Side-chain replacements in a minibinder against a response regulator receiver protein

The target was a response regulator receiver protein from Terriglobia, possibly a single domain of it: MAYITLLGLENDLAEQLTDVLGAQQHHVRITDSVDDAVRQGADIVFSTGDAPNYRELIRELASRAGDLAVVVVSRFPENSRWLDALELGAADYCGAPFEPVMMRWLVDSVMRRPRAAAA

The starting design was a 64-residue helical minibinder: SKEERLKEFRKEIIEILDEAEELIEALKDASEDDEDEEAFEEALMYFFRVRRGFAEQYRALRNQ

Co-folded model of the target and the binder:
């Protein structure tokens, strides 16, 4: 079980993700506020990649919660946007439709990622 | 130069992934039954595995 926050997603995308992730026994919260996303202490934040300020959202999340995994969400995914998200420090990128098998794989993969190694 | 290598790697990754998605869409378009749908889902899983592998390599190149 992962604690997941959906940040700044359009209503239909947030609803679809809540349904798929909730069916997989994850705890899902929705917010439009970076402050709330940071305060909630989620394992993963799904953040919009379709808003004009999404780069700033990712940078702010990274600066305030450096080991928080951020997944960028697009309605119409493109591979160039996947690489752009990685350059900003996102853990991964996904888009509609949210296939349940693929979402299980994505969450498992993100949760297994080594964070900055404790030295 | 590192920046030129990263630009070329980025271009090649996007081309590979775009071509793979075209093939996966062809599988979806040809889908007629449950077995075809399973093949489509398996192709998607391999696509995400490959994309994850490219992400790891891209990060490694960036950190050199």
């Amino acid at each position: 079980m992962a604690y997941i926050t959906l940040l700044g997603l359009e209503n239909d995308l947030a609803e679809q993700l809540t349904d798929v992730l909730g069916a997989q026994q994850h705890h899902v919260r929705i917010t439009d506020s970076v402050d709330d996303a940071v305060r909630q202490g989620a394992d993963i934040v799904f953040s919009t990649g379709d808003a004009p300020n999404y780069r700033e959202l990712i940078r702010e999340l990274a600066s305030r919660a450096g080991d928080l995994a951020v997944v960028v969400v697009s309605r119409f995914p493109e591979n160039s946007r996947w690489l752009d998200a990685l350059e900003l420090g996102a853990a991964d990128y996904c888009g509609a439709p949210f296939e349940p098998v693929m979402m299980r794989w994505l969450v498992d993969s993100v949760m297994r990622r080594p964070r900055a190694a404790a030295a | 130069s590192k920046e030129e290598r990263l630009k070329e790697f980025r271009k090649e990754i996007i081309e590979i992934l775009d071509e793979a998605e075209e093939l996966i869409e062809a599988l979806k378009d040809a889908s007629e039954d449950d077995e075809d749908e399973e093949a489509f889902e398996e192709a998607l899983m391999y696509f995400f595995r490959v994309r994850r592998g490219f992400a790891e390599q891209y990060r490694a190149l960036r950190n050199q």

The site on the target included a helical stretch from Asn79 to Glu87, where the hydrophobic Trp82, Leu83 and Leu86 lay among polar and acidic residues. It continued over strand residues Asp92 and Tyr93 and a loop carrying Glu99 to another helix, which presented Val101, Met102, Trp105, Leu106 and Ser109. At the start, the binder's first helix lay along the Asn79 stretch, while its second reached from Trp105 across to Glu87.

All structures and binding outcomes here were computed, and no affinity measurement backs them. Each round was compared with the parent sequence, meaning the best design up to that point.

1. E21D was predicted to strengthen binding and entered the parent sequence. On the binder's first helix, Glu21 had hydrogen-bonded to target Asn79, and Asp21 did the same with a side chain one methylene shorter. Binder Phe40 gained contact with target Glu99, while binder Arg49 and Ala55 lost touch with target Trp105 and Leu86, respectively. The shorter side chain may have held the bond with less freedom to give up, or let the binder settle differently.

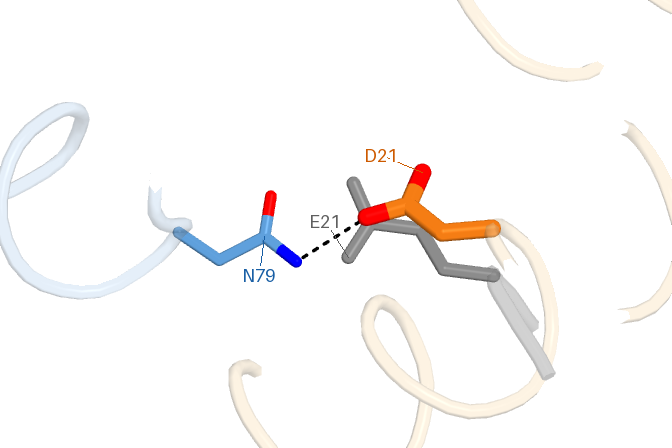
E21D beside target Asn79, with the old side chain in gray, the new one in orange and target residues in blue. Throughout, dashed lines are the polar contacts of just the one model drawn; the description keeps to bonds found in a majority of the models.

2. With Y58H, predicted affinity decreased. Tyr58, on the binder's second helix, had rested against target Leu83 and Glu87 and hydrogen-bonded to the latter. Histidine kept only the packing against Glu87, and binder Phe40 and Leu44 came away from target Glu99. The smaller ring probably could not both cover the leucine and reach the carboxylate.

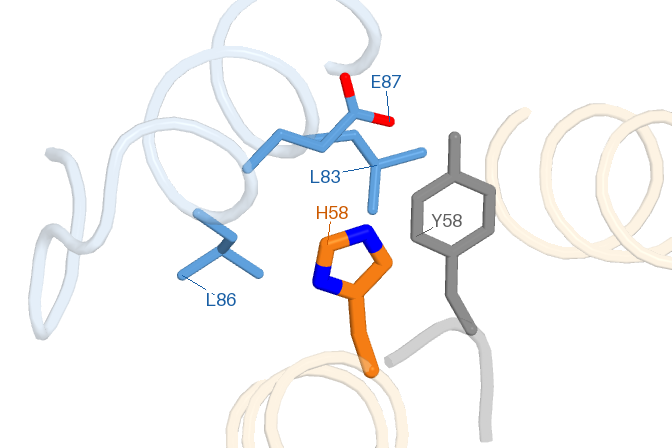
Y58H with target Leu83, Leu86 and Glu87.

3. I14L left predicted binding about the same, and the parent sequence kept isoleucine. Both isomers lay against target Asn79, Ser80 and Leu83 from the first helix, so this patch seemed indifferent to where the side chain branched.

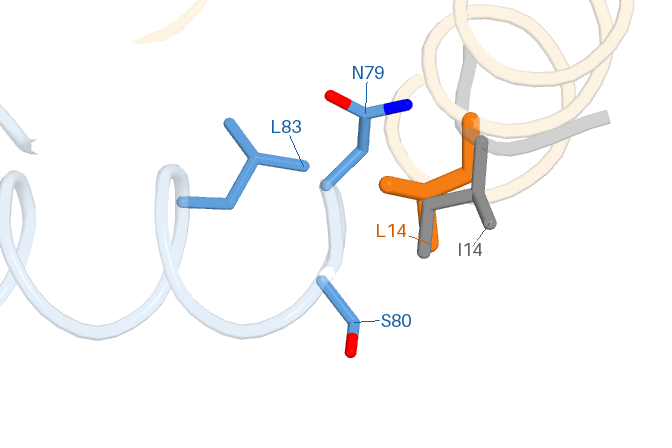
I14L with target Asn79, Ser80 and Leu83.

4. R51V came out behind in the prediction. From the second helix, Arg51 had packed against target Trp82 and formed a salt bridge with target Asp92. Valine still touched the tryptophan but offered the aspartate nothing, and binder Phe40 and Leu44 again lost target Glu99. Arginine likely suited this spot because it combined a long aliphatic stem with a charged tip.

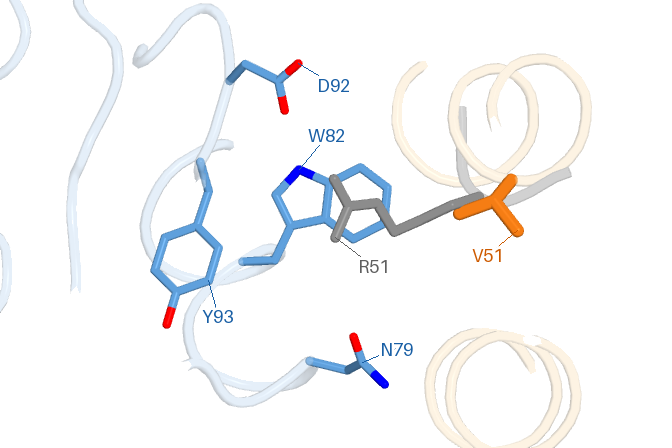
R51V with target Asn79, Trp82, Asp92 and Tyr93.

5. The replacement L44K was predicted to weaken binding. Leu44, on the second helix, had lain against target Glu99 and Met102. Lysine kept the methionine contact and made a salt bridge to Glu99, but binder Phe40 lost that glutamate, binder Phe48 lost target Leu106, and the bridge from binder Arg51 to target Asp92 disappeared. The new charge pair apparently did not repay the disturbance around it.

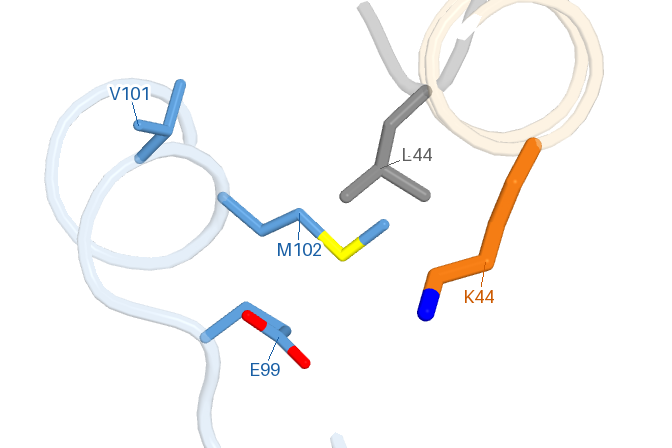
L44K with target Glu99, Val101 and Met102.

6. Predicted affinity increased sharply with R59N, which was carried forward. Arg59, late in the second helix, had hydrogen-bonded to the backbone of target Ala90, whereas asparagine only grazed target Leu86. The contacts did not explain so large a gain. One possibility is that the long arginine cost more to accommodate than its hydrogen bond returned.

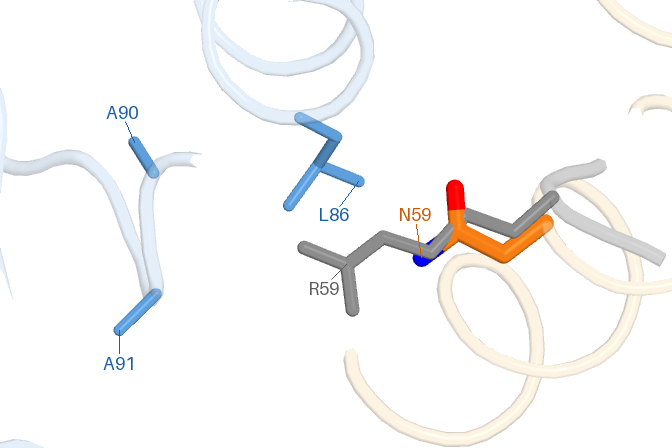
R59N with target Leu86, Ala90 and Ala91.

7. D18E and R62S together came out far behind in the prediction. Glu18 preserved the hydrogen bond that Asp18 had made from the first helix to target Asn79. Near the binder's C-terminus, Arg62 had leaned on target Glu87, and serine found no lasting partner. Binder Phe47 also lost target Met102, although binder Arg52 gained a salt bridge to target Asp92. Either the longer acid or the lost packing could have been responsible, since neither replacement was tested alone.

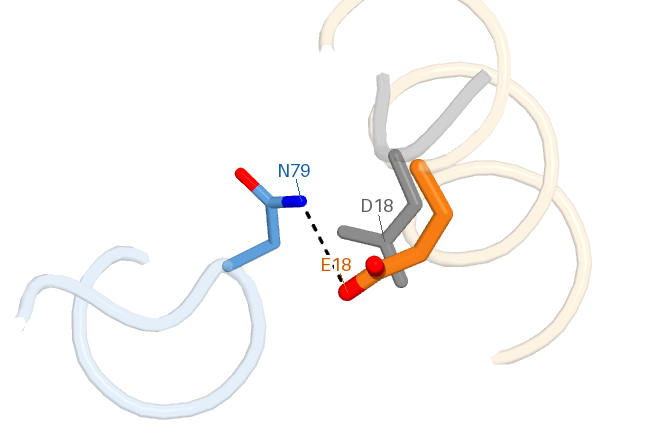
D18E with target Asn79.

8. Pairing D34S with A55G made no appreciable difference to predicted binding, and neither was kept from this round. Binder position 34 had no consistent contact with the target as aspartate or serine. Ala55, on the second helix, had touched target Trp82, while glycine merely brushed Trp82 and Leu86. The alanine methyl group therefore seemed dispensable, at least in this combination.

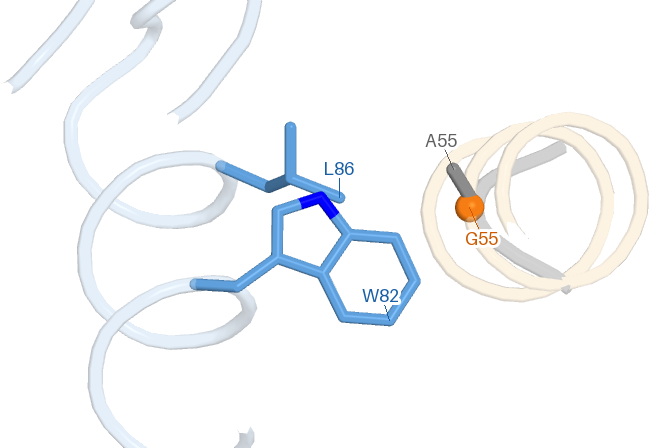
A55G with target Trp82 and Leu86.

9. L44Q was predicted to diminish binding greatly. Where leucine had packed against target Glu99, glutamine hydrogen-bonded to it and touched target Met102. Binder Phe40 and Phe47 lost Glu99 and Met102, respectively, and the salt bridge to target Asp92 passed from binder Arg51 to Arg52. As with lysine, a polar partner for the glutamate was a poor exchange, suggesting that leucine helped seat the neighbouring aromatic rings.

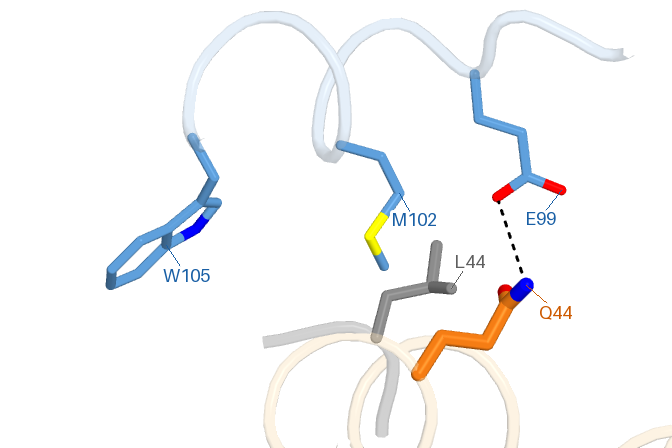
L44Q with target Glu99, Met102 and Trp105.

10. When L44M was combined with R52S, predicted affinity decreased steeply. Met44 lay against target Met102 instead of Glu99. On the same helix, Arg52 had only skimmed target Ser109, and serine made similarly faint contact with Ser109 and Trp105. Binder Phe40, Phe47 and Phe48 lost their contacts with target Glu99, Met102 and Ser109, in that order. Every replacement of Leu44 thus parted Phe40 from Glu99, hinting that leucine's shape mattered as well as its hydrophobicity, though R52S may have shared the blame here.

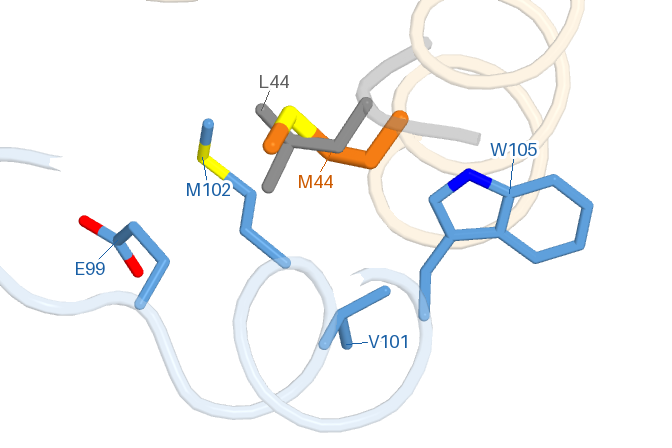
L44M with target Glu99, Val101, Met102 and Trp105.

11. D21W came out behind the parent sequence in the prediction. The hydrogen bond from Asp21 to target Asn79 vanished, and tryptophan made no stable contact in return. On the other helix, binder Phe47 and Phe48 lost some packing, while binder Met45, Arg49 and Arg52 gained contacts. Taken with round 1, this suggested that position 21 was best served by a short hydrogen-bonding side chain.

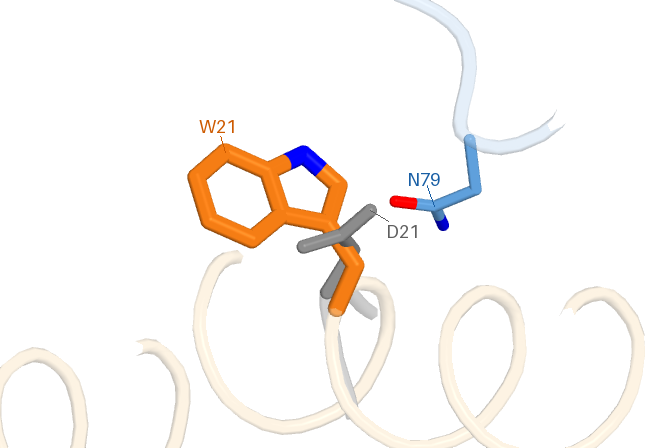
D21W with target Asn79.

12. R10E was predicted to weaken binding severely. From the first helix, Arg10 had formed salt bridges with target Asp84 and Glu87, hydrogen-bonded to the backbone of target Ser80 and packed against target Leu83. Glutamate retained only the leucine contact and brought a negative charge close to Glu87. Exchanging attraction for repulsion at this acidic patch was the likely cause.

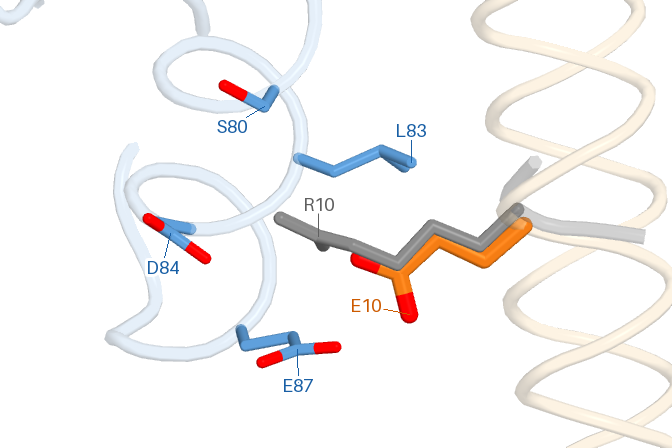
R10E with target Ser80, Leu83, Asp84 and Glu87.

13. A55L decreased predicted affinity. Alanine had touched target Trp82, and leucine reached both Trp82 and Leu86. Added hydrophobic contact would ordinarily help, so the contacts alone did not account for the loss. Given that glycine had been tolerated, the second helix may have passed too close to the target here for a bulky side chain.

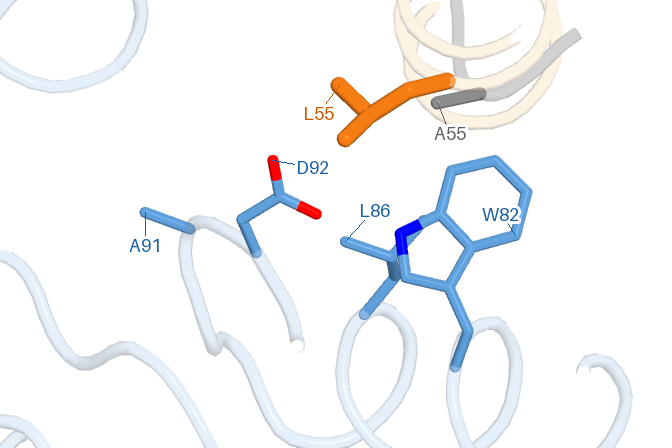
A55L with target Trp82, Leu86, Ala91 and Asp92.

14. Predicted binding was essentially unchanged by R62V, and the parent sequence stood. Valine made only glancing contact with target Glu87, on which arginine had rested, while binder Tyr58 gained contact with target Leu86. A positive charge at position 62 appeared unnecessary despite the nearby acid.

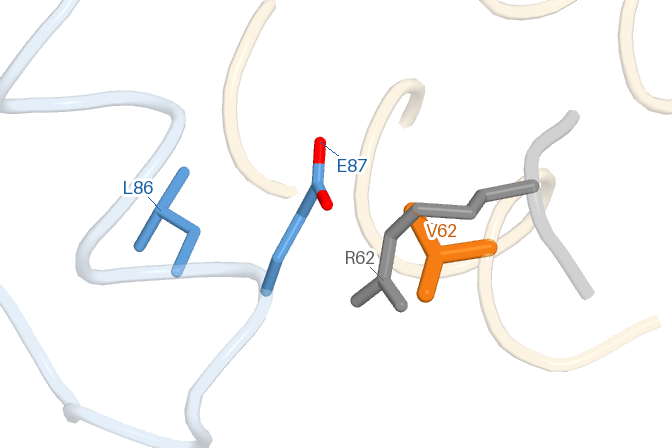
R62V with target Leu86 and Glu87.

15. A55G together with R62L was predicted to boost binding, and both entered the parent sequence. Gly55 traded alanine's packing on target Trp82 for faint contact with Trp82 and Leu86. Leu62 lay against target Glu87 as arginine had, and binder Tyr58 again reached Leu86. Leucine may have supplied packing that valine was too short to give, but it was never tested alone, so the gain belonged to the pair.

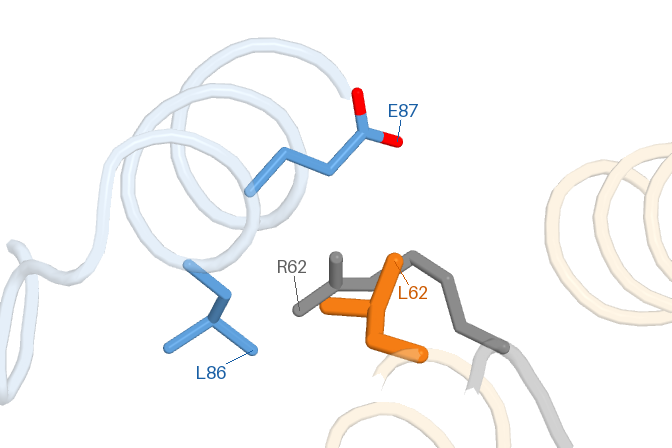
R62L with target Leu86 and Glu87.

16. M45K with R52Q came out about level in the prediction, and the pair was not retained. On the second helix, Lys45 packed against target Trp105 as methionine had. Gln52 turned arginine's slight contact with target Ser109 into a hydrogen bond, and binder Leu44 gained contact with Trp105. These additions brought no net predicted benefit.

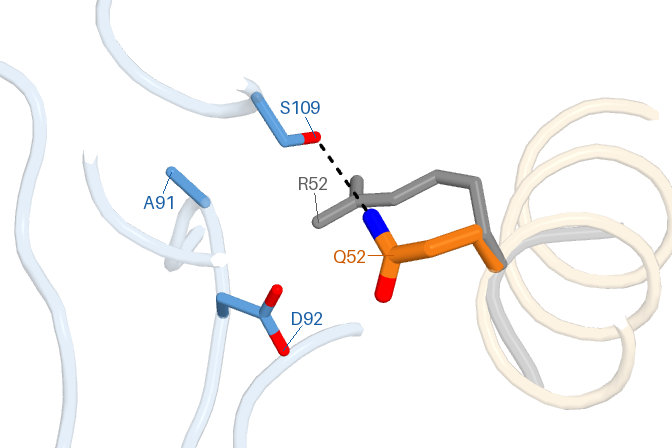
R52Q with target Ala91, Asp92 and Ser109.

17. M45K alone had no clear effect on predicted affinity and was not kept. Lysine again preserved the contact with target Trp105, presumably because its methylenes could lie on the indole much like those of methionine. Comparison with round 16 implied that R52Q was also close to neutral.

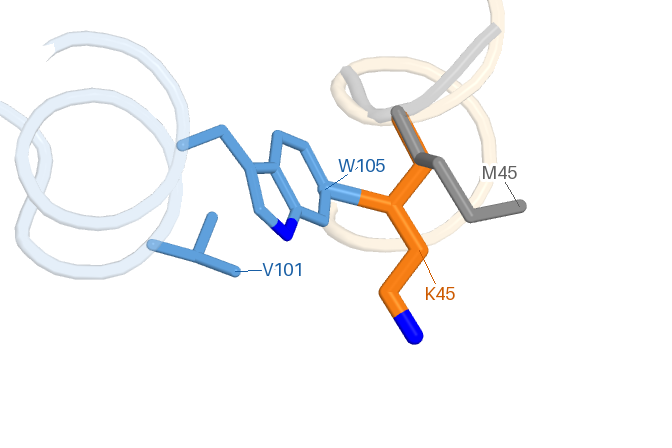
M45K with target Val101 and Trp105.

The best design was that of round 15, carrying E21D, A55G, R59N and R62L. It came out far ahead of the starting design in the prediction, with a confidently modelled interface: SKEERLKEFRKEIIEILDEADELIEALKDASEDDEDEEAFEEALMYFFRVRRGFGEQYNALLNQ

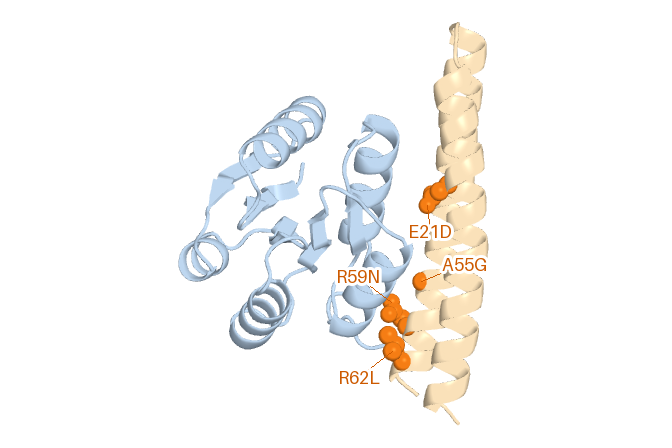
The whole final complex, with the target in pale blue, the binder in pale orange and the side chains that differ from the start as orange spheres.

Against this target, the predictions favored arginine at binder position 10 for target Asp84 and Glu87, and at 51 for target Trp82 and Asp92. They favored tyrosine at 58, covering target Leu83 and Leu86 while bonding to Glu87, and leucine at 44 against target Glu99 and Met102. Target Asn79 was met by aspartates at binder positions 18 and 21, with the clearer evidence for 21. Binder Ile13, Ile14 and Leu17 covered the nearby helical surface, and binder Phe48 lay across target Met102, Trp105, Leu106 and Ser109, although of these binder residues only Ile14 was varied.

Toward the binder's C-terminus, the predictions preferred asparagine to arginine at 59, and glycine at 55 paired with leucine at 62. Leucine at 14 and lysine at 45 were tolerated. They disfavored an acid at 10, bulk at 21 or 55, a polar side chain at 44, and shorter side chains that gave up the polar contacts of 51 or 58. A new hydrogen bond or salt bridge did not by itself improve predicted binding, particularly when neighbouring packing was lost.